# Designing a minibinder against a Chitinophagaceae response regulatory domain-containing protein

Target: MVTPDKIRKKILLAEDDPDDRGFFFQFLNNRADLVLLPPVENGEEVFEYLAKAHNGTFPDLIILDQNMPKCNGLQTLTILKNNIQYKKIPVFMYSTYTDDYLVKKSMQLGARSVLEKPFSPEGYHKMINEMLELI

Starting binder: SAEKANKIIERNALQFLEMAEKALREVEEALKANPNSEELLRQALSLVENIIVTFEFLISAAEESGRKGDAEEYRKRKAEAEKTRAELERRLQ

In silico complex, binder last:
């Protein structure tokens, strides 16, 4: 199936680990259906990004790592979903250490889904495909 | 503060730009061996799109910090990337 070149989803990743930011880029930069926005390192930076974004740079979805310094994924999700300007942005949580509390709390707060952080290129593509089906 | 936010945005954008430009150079080298590879051309196009978006943040941060020389340099590089995008789009026709 031909991938649509003119319909690209803009993805903002919030991830404090430089290796994980690097893997995200390395495994997904070949996707013609995506625009990978410059990632941010914590929840405070998500809001600084959004305050300066415009139509060409506004994310179509946000991926939040739970384990970030300063403003973690759940804190960030809470603030996003309580803000009238941002609450409609689909937000996905991803984490290496997924447990029932994280899943339940994230879904209660309005996350679109909660996914395990992948370990392979194929896993990253599968994760992104699942996210794209839910937006 | 606005100055602190601009420094953070610029740092993130420069780190990302470095990765994206390195990846583009690698694809361009591969294209020398396979100039008509649709897959490589589409990968290059995706990387160029990412680079263009990244320059938009760099321009904004430089302008808000009063660094007009940096902003103009970023605009020139963004324009070069836009020309590359147009060429890649033509090659994919």
């Amino acid at each position: 199936m031909v991938t649509p070149d003119k319909i690209r989803k803009k993805i903002l990743l919030a991830e404090d680990d430089p290796d994980d930011r690097g893997f995200f880029f390395q495994f997904l930069n070949n996707r013609a259906d995506l625009v990978l926005l410059p990632p941010v390192e914590n929840g405070e930076e998500v809001f600084e990004y959004l305050a300066k974004a415009h139509n060409g740079t506004f994310p179509d979805l946000i991926i939040l790592d739970q384990n970030m310094p300063k403003c973690n994924g759940l804190q960030t999700l809470t603030i996003l979903k309580n803000n009238i300007q941002y609450k409609k942005i689909p937000v996905f949580m991803y984490s290496t250490y997924t447990d029932d509390y994280l899943v339940k709390k994230s879904m209660q707060l309005g996350a679109r889904s909660v996914l395990e952080k992948p370990f392979s290129p194929e896993g990253y593509h599968k994760m992104i495909n699942e996210m794209l089906e839910l937006i | 503060s606005a100055e602190k936010a601009n420094k953070i945005i610029e740092r993130n954008a420069l780190q990302f730009l470095e990765m994206a430009e390195k990846a583009l150079r690698e694809v361009e080298e591969a294209l020398k061996a396979n100039p008509n590879s649709e897959e490589l051309l589409r990968q290059a196009l995706s990387l160029v799109e990412n680079i263009i978006v990244t320059f938009e943040f760099l321009i904004s941060a430089a302008e808000e910090s009063g660094r007009k020389g940096d902003a103009e340099e970023y605009r020139k590089r963004k324009a070069e990337a836009e020309k590359t995008r147009a060429e890649l789009e033509r090659r994919l026709q």

Every structure and every gain, loss or neutral effect below was computed rather than measured.

## Helix 1 opposite target Phe25 and Glu45

Modeling suggested that, upon p.Phe16Gln and p.Met19Ile in helix 1, the binder lost much of its affinity. Phe16 had packed against target Phe25, Leu36, Pro38 and Pro39. Gln16 hydrogen-bonded to the Leu36 backbone but packed only against Phe25, which Ile19 touched as methionine had. Uncovering this nonpolar patch was the likely cost, and the starting design remained the template.

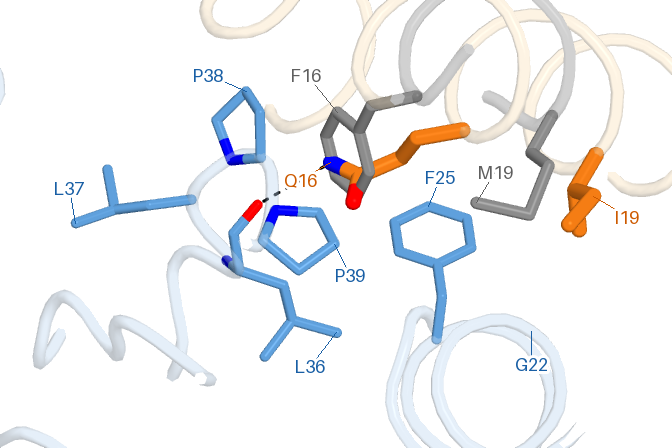
Substitutions p.Phe16Gln and p.Met19Ile near target Phe25, Leu36, Pro38 and Pro39, with old side chains gray, new ones orange and target residues blue. Dashes in these pictures mark polar contacts in a single prediction; the discussion ignores those that don't recur across predictions.

For the binder in complex with the target, p.Arg11Pro with p.Asn12His was predicted to reduce affinity. His12 preserved asparagine's hydrogen bond to target Glu45, but Pro11 gave up arginine's salt bridges to target Glu41 and Glu45. Proline also lacks the backbone NH that a helix needs, making it the likelier culprit.

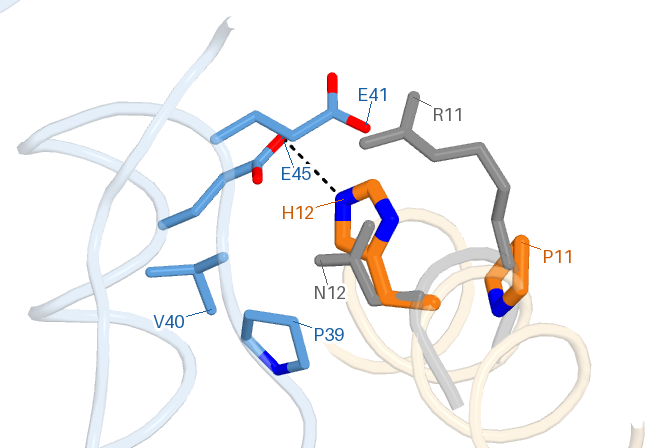
Substitutions p.Arg11Pro and p.Asn12His near target Glu41 and Glu45.

With p.Phe16Val and p.Phe57Arg installed, the design was expected to be a far inferior binder. The short Val16 reached only target Phe25. On helix 2, Arg57 kept phenylalanine's contact with target Tyr49, lost target Thr57, and brought positive charge close to target Lys52. Both poorer packing and repulsion may have contributed.

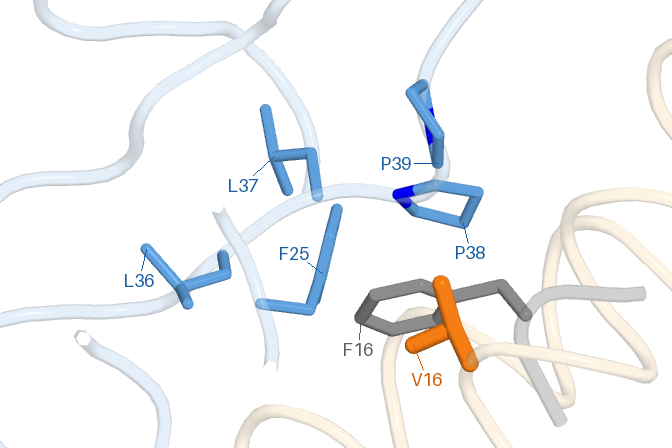
Substitution p.Phe16Val near target Phe25, Leu36, Pro38 and Pro39.

## Contacts with target Leu36, Asn29 and Lys52

The prediction for p.Asn12Phe with p.Asn50Phe was that binding fell sharply. Asn12 had hydrogen-bonded to target Glu45, and Asn50, on helix 2, to the backbone of the target's strand at Leu36. Phenylalanine side chains can form neither bond, but the variant could not be placed reliably, so its contacts were unknown.

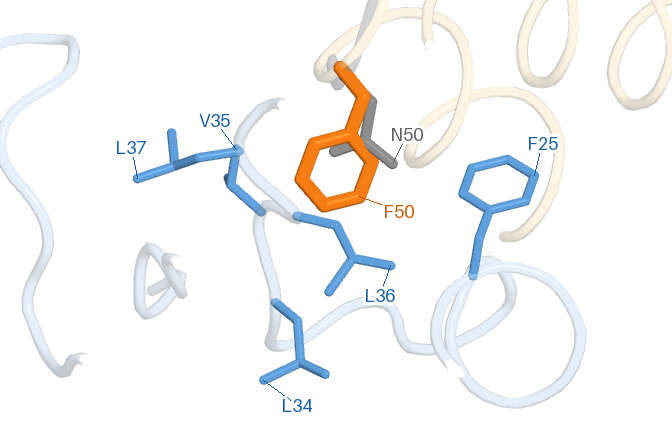
Substitution p.Asn50Phe, laid onto the template's pose, near target Leu34, Val35 and Leu36.

Modeling suggested that, upon p.Gln43His in helix 2, the binder gained affinity. Gln43 had rested against Asn30 in a target loop. His43 kept that contact and added a hydrogen bond to target Asn29, which plausibly outweighed the lost packing between binder Thr54 and target Pro38. This design became the template.

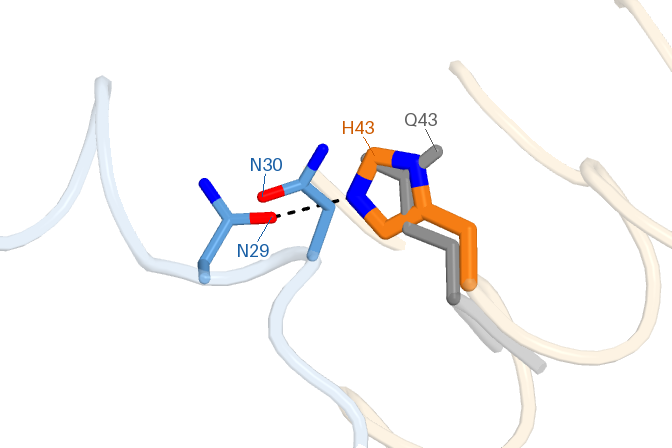
Substitution p.Gln43His beside target Asn29 and Asn30.

In the modeled complex, p.Ile9Val with p.Glu64Asp enhanced affinity. Ile9 on helix 1 had only grazed target Glu48 and Lys52, whereas Val9 packed against Glu48. Asp64 on helix 2 retained glutamate's salt bridge to target Lys52. Nearby, binder Asn6 now packed against Lys52, and Thr54 regained target Pro38. The shorter side chains perhaps let the helices sit closer, and both were carried into the template.

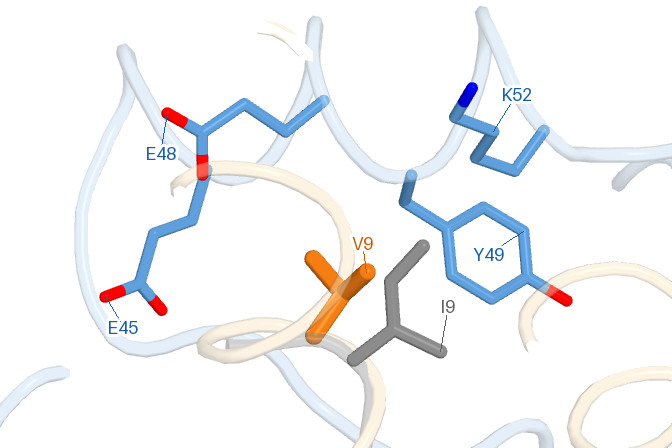
Substitution p.Ile9Val near target Glu45, Glu48, Tyr49 and Lys52.

## The rim and center of the interface

With p.Ala33Lys installed, the design was expected to be an equivalent binder. Neither residue, at the far end of helix 1, made lasting contact with the target. The salt bridge from binder Asp64 to target Lys52 disappeared without evident penalty. The template was kept, as it was after every neutral result.

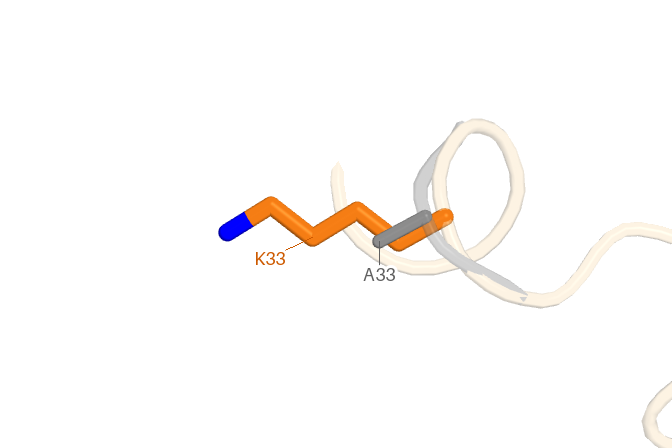
Substitution p.Ala33Lys, with no target residue close enough to be drawn.

For p.Phe16Gln with p.Val53Ile, predicted binding went down. Gln16 again traded packing along target Leu36 to Pro39 for a backbone hydrogen bond, apparently a poor exchange. On helix 2, Ile53 kept valine's contact with target Val35 but lost target Thr57, so it may have shared the blame.

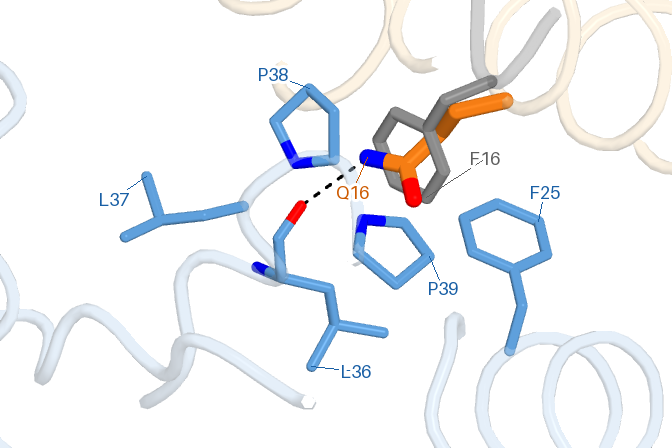
Substitution p.Phe16Gln near target Phe25 and Leu36 to Pro39.

Modeling suggested that, upon p.Glu49Gln and p.Ser60Gly in helix 2, the binder retained its affinity. Gln49 still lay against target Arg8 and added a hydrogen bond to target Asp5. Gly60 surrendered serine's hydrogen bonds to target His54 and the Lys52 backbone. Either the effects canceled or both were small.

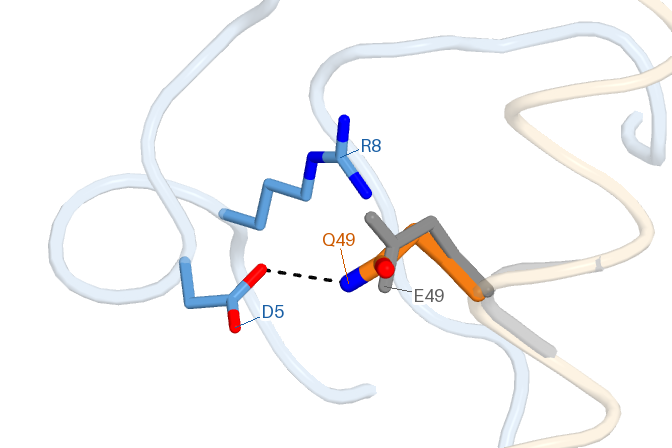
Substitution p.Glu49Gln near target Asp5 and Arg8.

## Helix 1 opposite target Pro38, Glu41 and Phe25

In the modeled complex, p.Val9Tyr with p.Ala13Val greatly reduced affinity. Tyr9 packed against target Val40 and Tyr49 instead of Glu48, while Val13 touched target Pro38 as alanine had. Binder Ala5, Ile8 and Asn12 lost contacts with target Glu48 or Glu45, suggesting that the added bulk levered the beginning of helix 1 away.

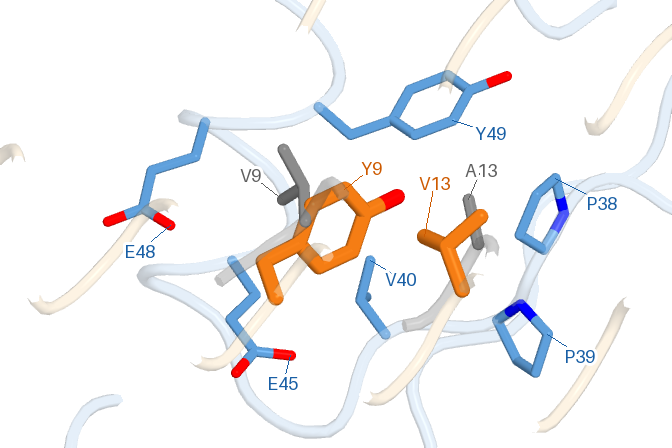
Substitutions p.Val9Tyr and p.Ala13Val near target Pro38, Val40, Glu48 and Tyr49.

With p.Ala13Tyr and p.Leu47Ser installed, the design was expected to be a much weaker binder. Tyr13 still met target Pro38, but binder Ala5, Asn6 and Ile8 lost contacts with the target's helix. On helix 2, Leu47 had covered target Phe25 and Asn29, whereas Ser47 merely brushed Asn29. New hydrogen bonds elsewhere apparently could not offset the lost packing.

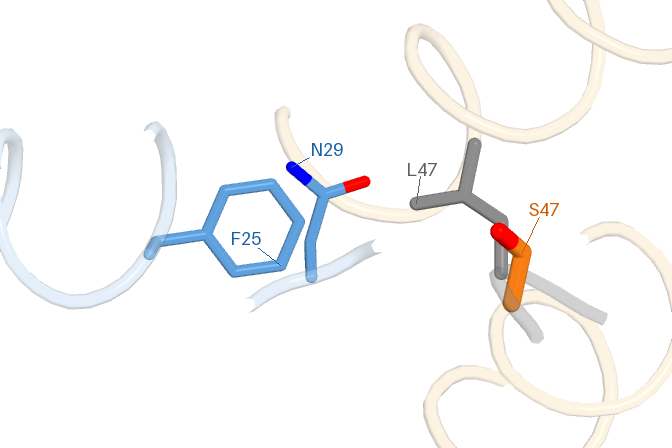
Substitution p.Leu47Ser near target Phe25 and Asn29.

For p.Asn12His with p.Glu56Asp, predicted binding stayed put. His12 kept the hydrogen bond to target Glu45 and also leaned on target Glu41. Position 56 on helix 2 hardly met the target with either acid. This tolerance of His12 strengthened the case against Pro11 in the earlier design.

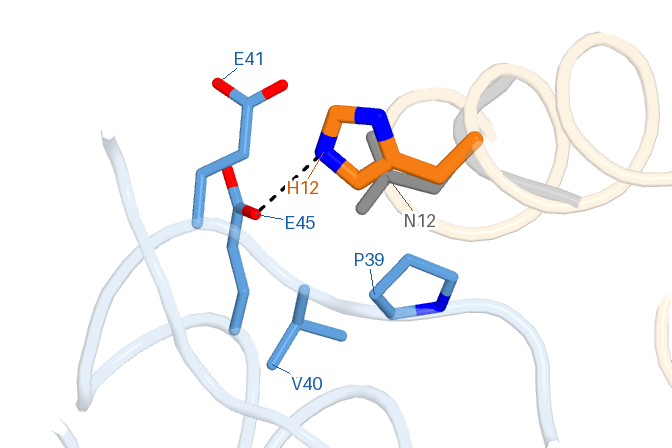
Substitution p.Asn12His near target Glu41 and Glu45.

Modeling suggested that, upon p.Met19Asp, the binder kept about the same affinity. Met19 had packed against target Phe25, while Asp19 scarcely reached it. That contact therefore seemed dispensable, which pointed toward Gln16 as the main problem in the first design.

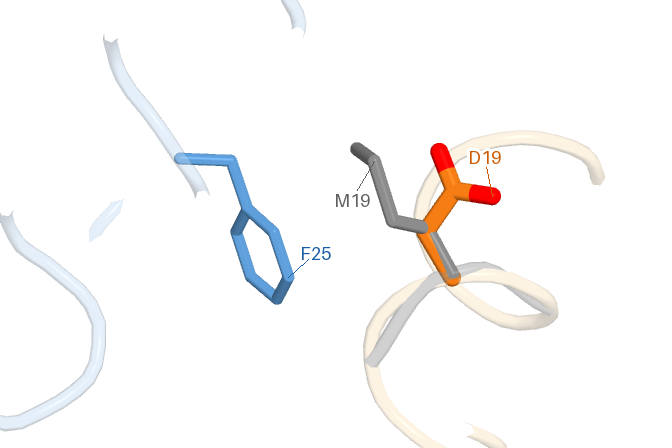
Substitution p.Met19Asp near target Phe25.

In the modeled complex, p.Asn12Arg with p.Ser46Gly was affinity-neutral. Arg12 replaced the hydrogen bond to target Glu45 with salt bridges to Glu41 and Glu45. On helix 2, Gly46 lost serine's hydrogen bonds to the backbone of target Asn29 and Arg31. Glycine also tends to destabilize helices, so a gain may have been masked by a loss.

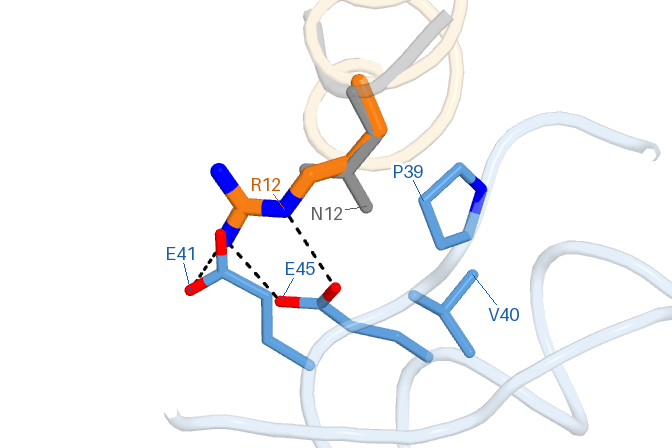
Substitution p.Asn12Arg near target Glu41 and Glu45.

## Both helices around target Leu36 to Glu45

With p.Arg42Glu and p.Thr54Trp installed in helix 2, the design was expected to be an inferior binder. Position 42 made no lasting target contact either way. Trp54 kept threonine's contact with target Pro38, reached Phe25 and hydrogen-bonded to the Leu36 backbone. However, the binder shifted, and its Phe16 lost target Leu36, suggesting that the large ring displaced existing packing.

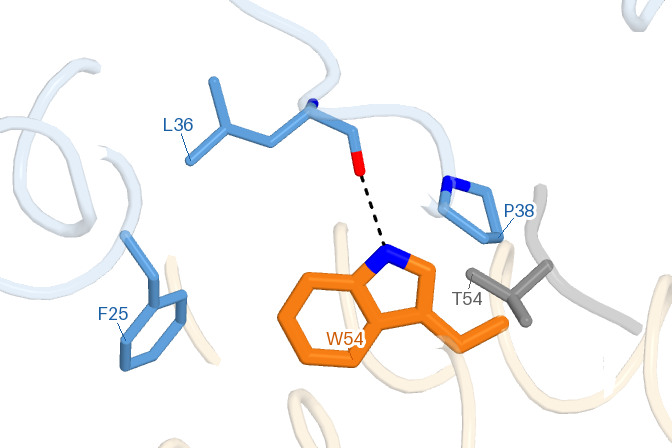
Substitution p.Thr54Trp near target Phe25, Leu36 and Pro38.

For p.Asn12Gln with p.Phe16His, predicted binding held steady. Gln12 hydrogen-bonded to target Glu41 as well as Glu45. His16 preserved all of phenylalanine's packing partners and hydrogen-bonded to the target Leu36 backbone, although binder Ala23 and Leu47 lost target Phe25. Since Gln16 had formed the same bond, the flat ring seemed to be what mattered.

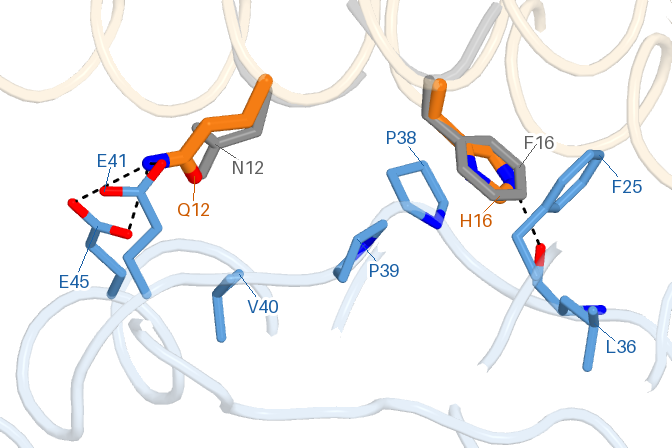
Substitutions p.Asn12Gln and p.Phe16His near target Phe25, Leu36, Pro38, Pro39, Glu41 and Glu45.

Modeling suggested that, upon p.Ala13Val alone, the binder lost affinity. Val13 still touched target Pro38, but binder Ala5, Asn6 and Ile8 lost target Glu48, Lys52 and Glu45, respectively. Tyr13 had been accompanied by the same losses, implying that even modest extra bulk here acted as a wedge.

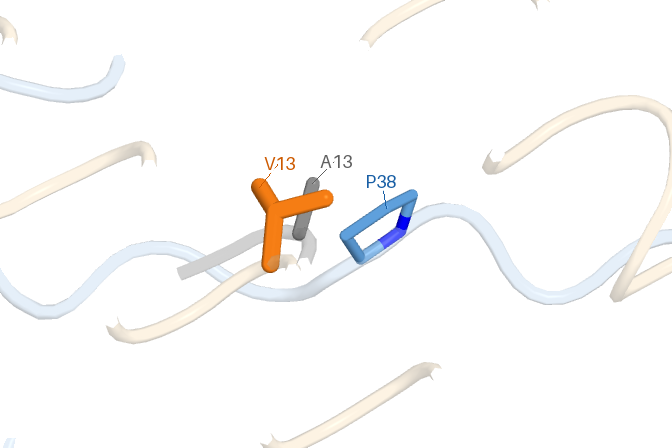
Substitution p.Ala13Val beside target Pro38.

In the modeled complex, p.Asn12Arg with p.Ser60Asn enhanced affinity. Arg12 again formed salt bridges to target Glu41 and Glu45, this time with binder Ser46 retained. Asn60 kept serine's hydrogen bond to the target Lys52 backbone, packed against target His54 instead of hydrogen-bonding to it, and gained a hydrogen bond to target Thr57. Neither substitution was tested alone, so they shared the credit, and both entered the template.

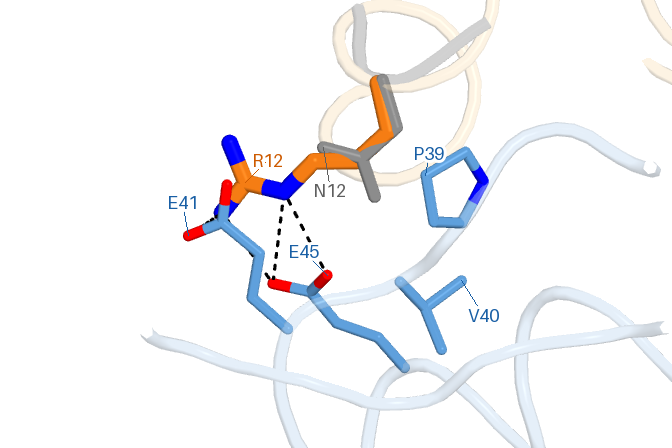
Substitution p.Asn12Arg near target Pro39, Val40, Glu41 and Glu45.

## The whole interface

That last template was the best design overall, carrying p.Ile9Val, p.Asn12Arg, p.Gln43His, p.Ser60Asn and p.Glu64Asp. It was predicted to bind far better than the starting design, with a confidently modeled interface.

Final binder: SAEKANKIVERRALQFLEMAEKALREVEEALKANPNSEELLRHALSLVENIIVTFEFLINAAEDSGRKGDAEEYRKRKAEAEKTRAELERRLQ

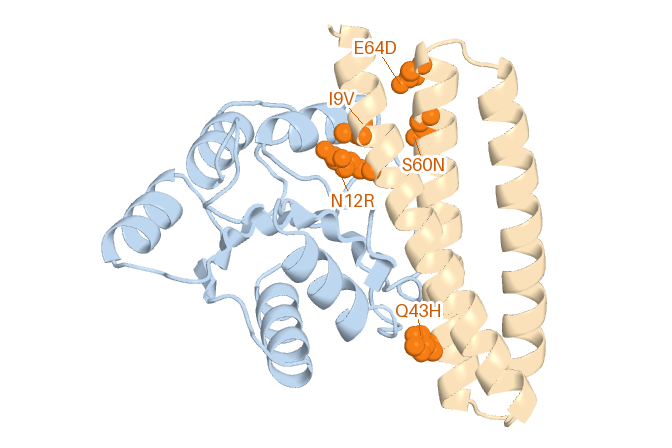
The final complex, with the target pale blue, the binder pale orange and side chains that differ from the start as orange spheres.

The predictions favored a flat ring at binder position 16, phenylalanine or possibly histidine, covering target Phe25 and Leu36 to Pro39. Around it, they favored the small Ala13 and Thr54 against target Pro38, and a compact Val9 by target Glu48. Leu47 on target Phe25, Asn50 on the Leu36 backbone and Phe57 on target Tyr49 seemed worth keeping, though each was changed only alongside another position.

At the polar margins, the predictions favored His43 against target Asn29 and Asn30, and Arg12 facing target Glu41 and Glu45 together with Asn60 by target Lys52, His54 and Thr57. Binder positions 19 and 33 appeared permissive. The clearest things to avoid were added bulk at position 13 and loss of the ring at 16. More tentatively, the predictions disfavored large aromatics at 9, 12, 50 and 54, proline within helix 1, and positive charge beside target Lys52.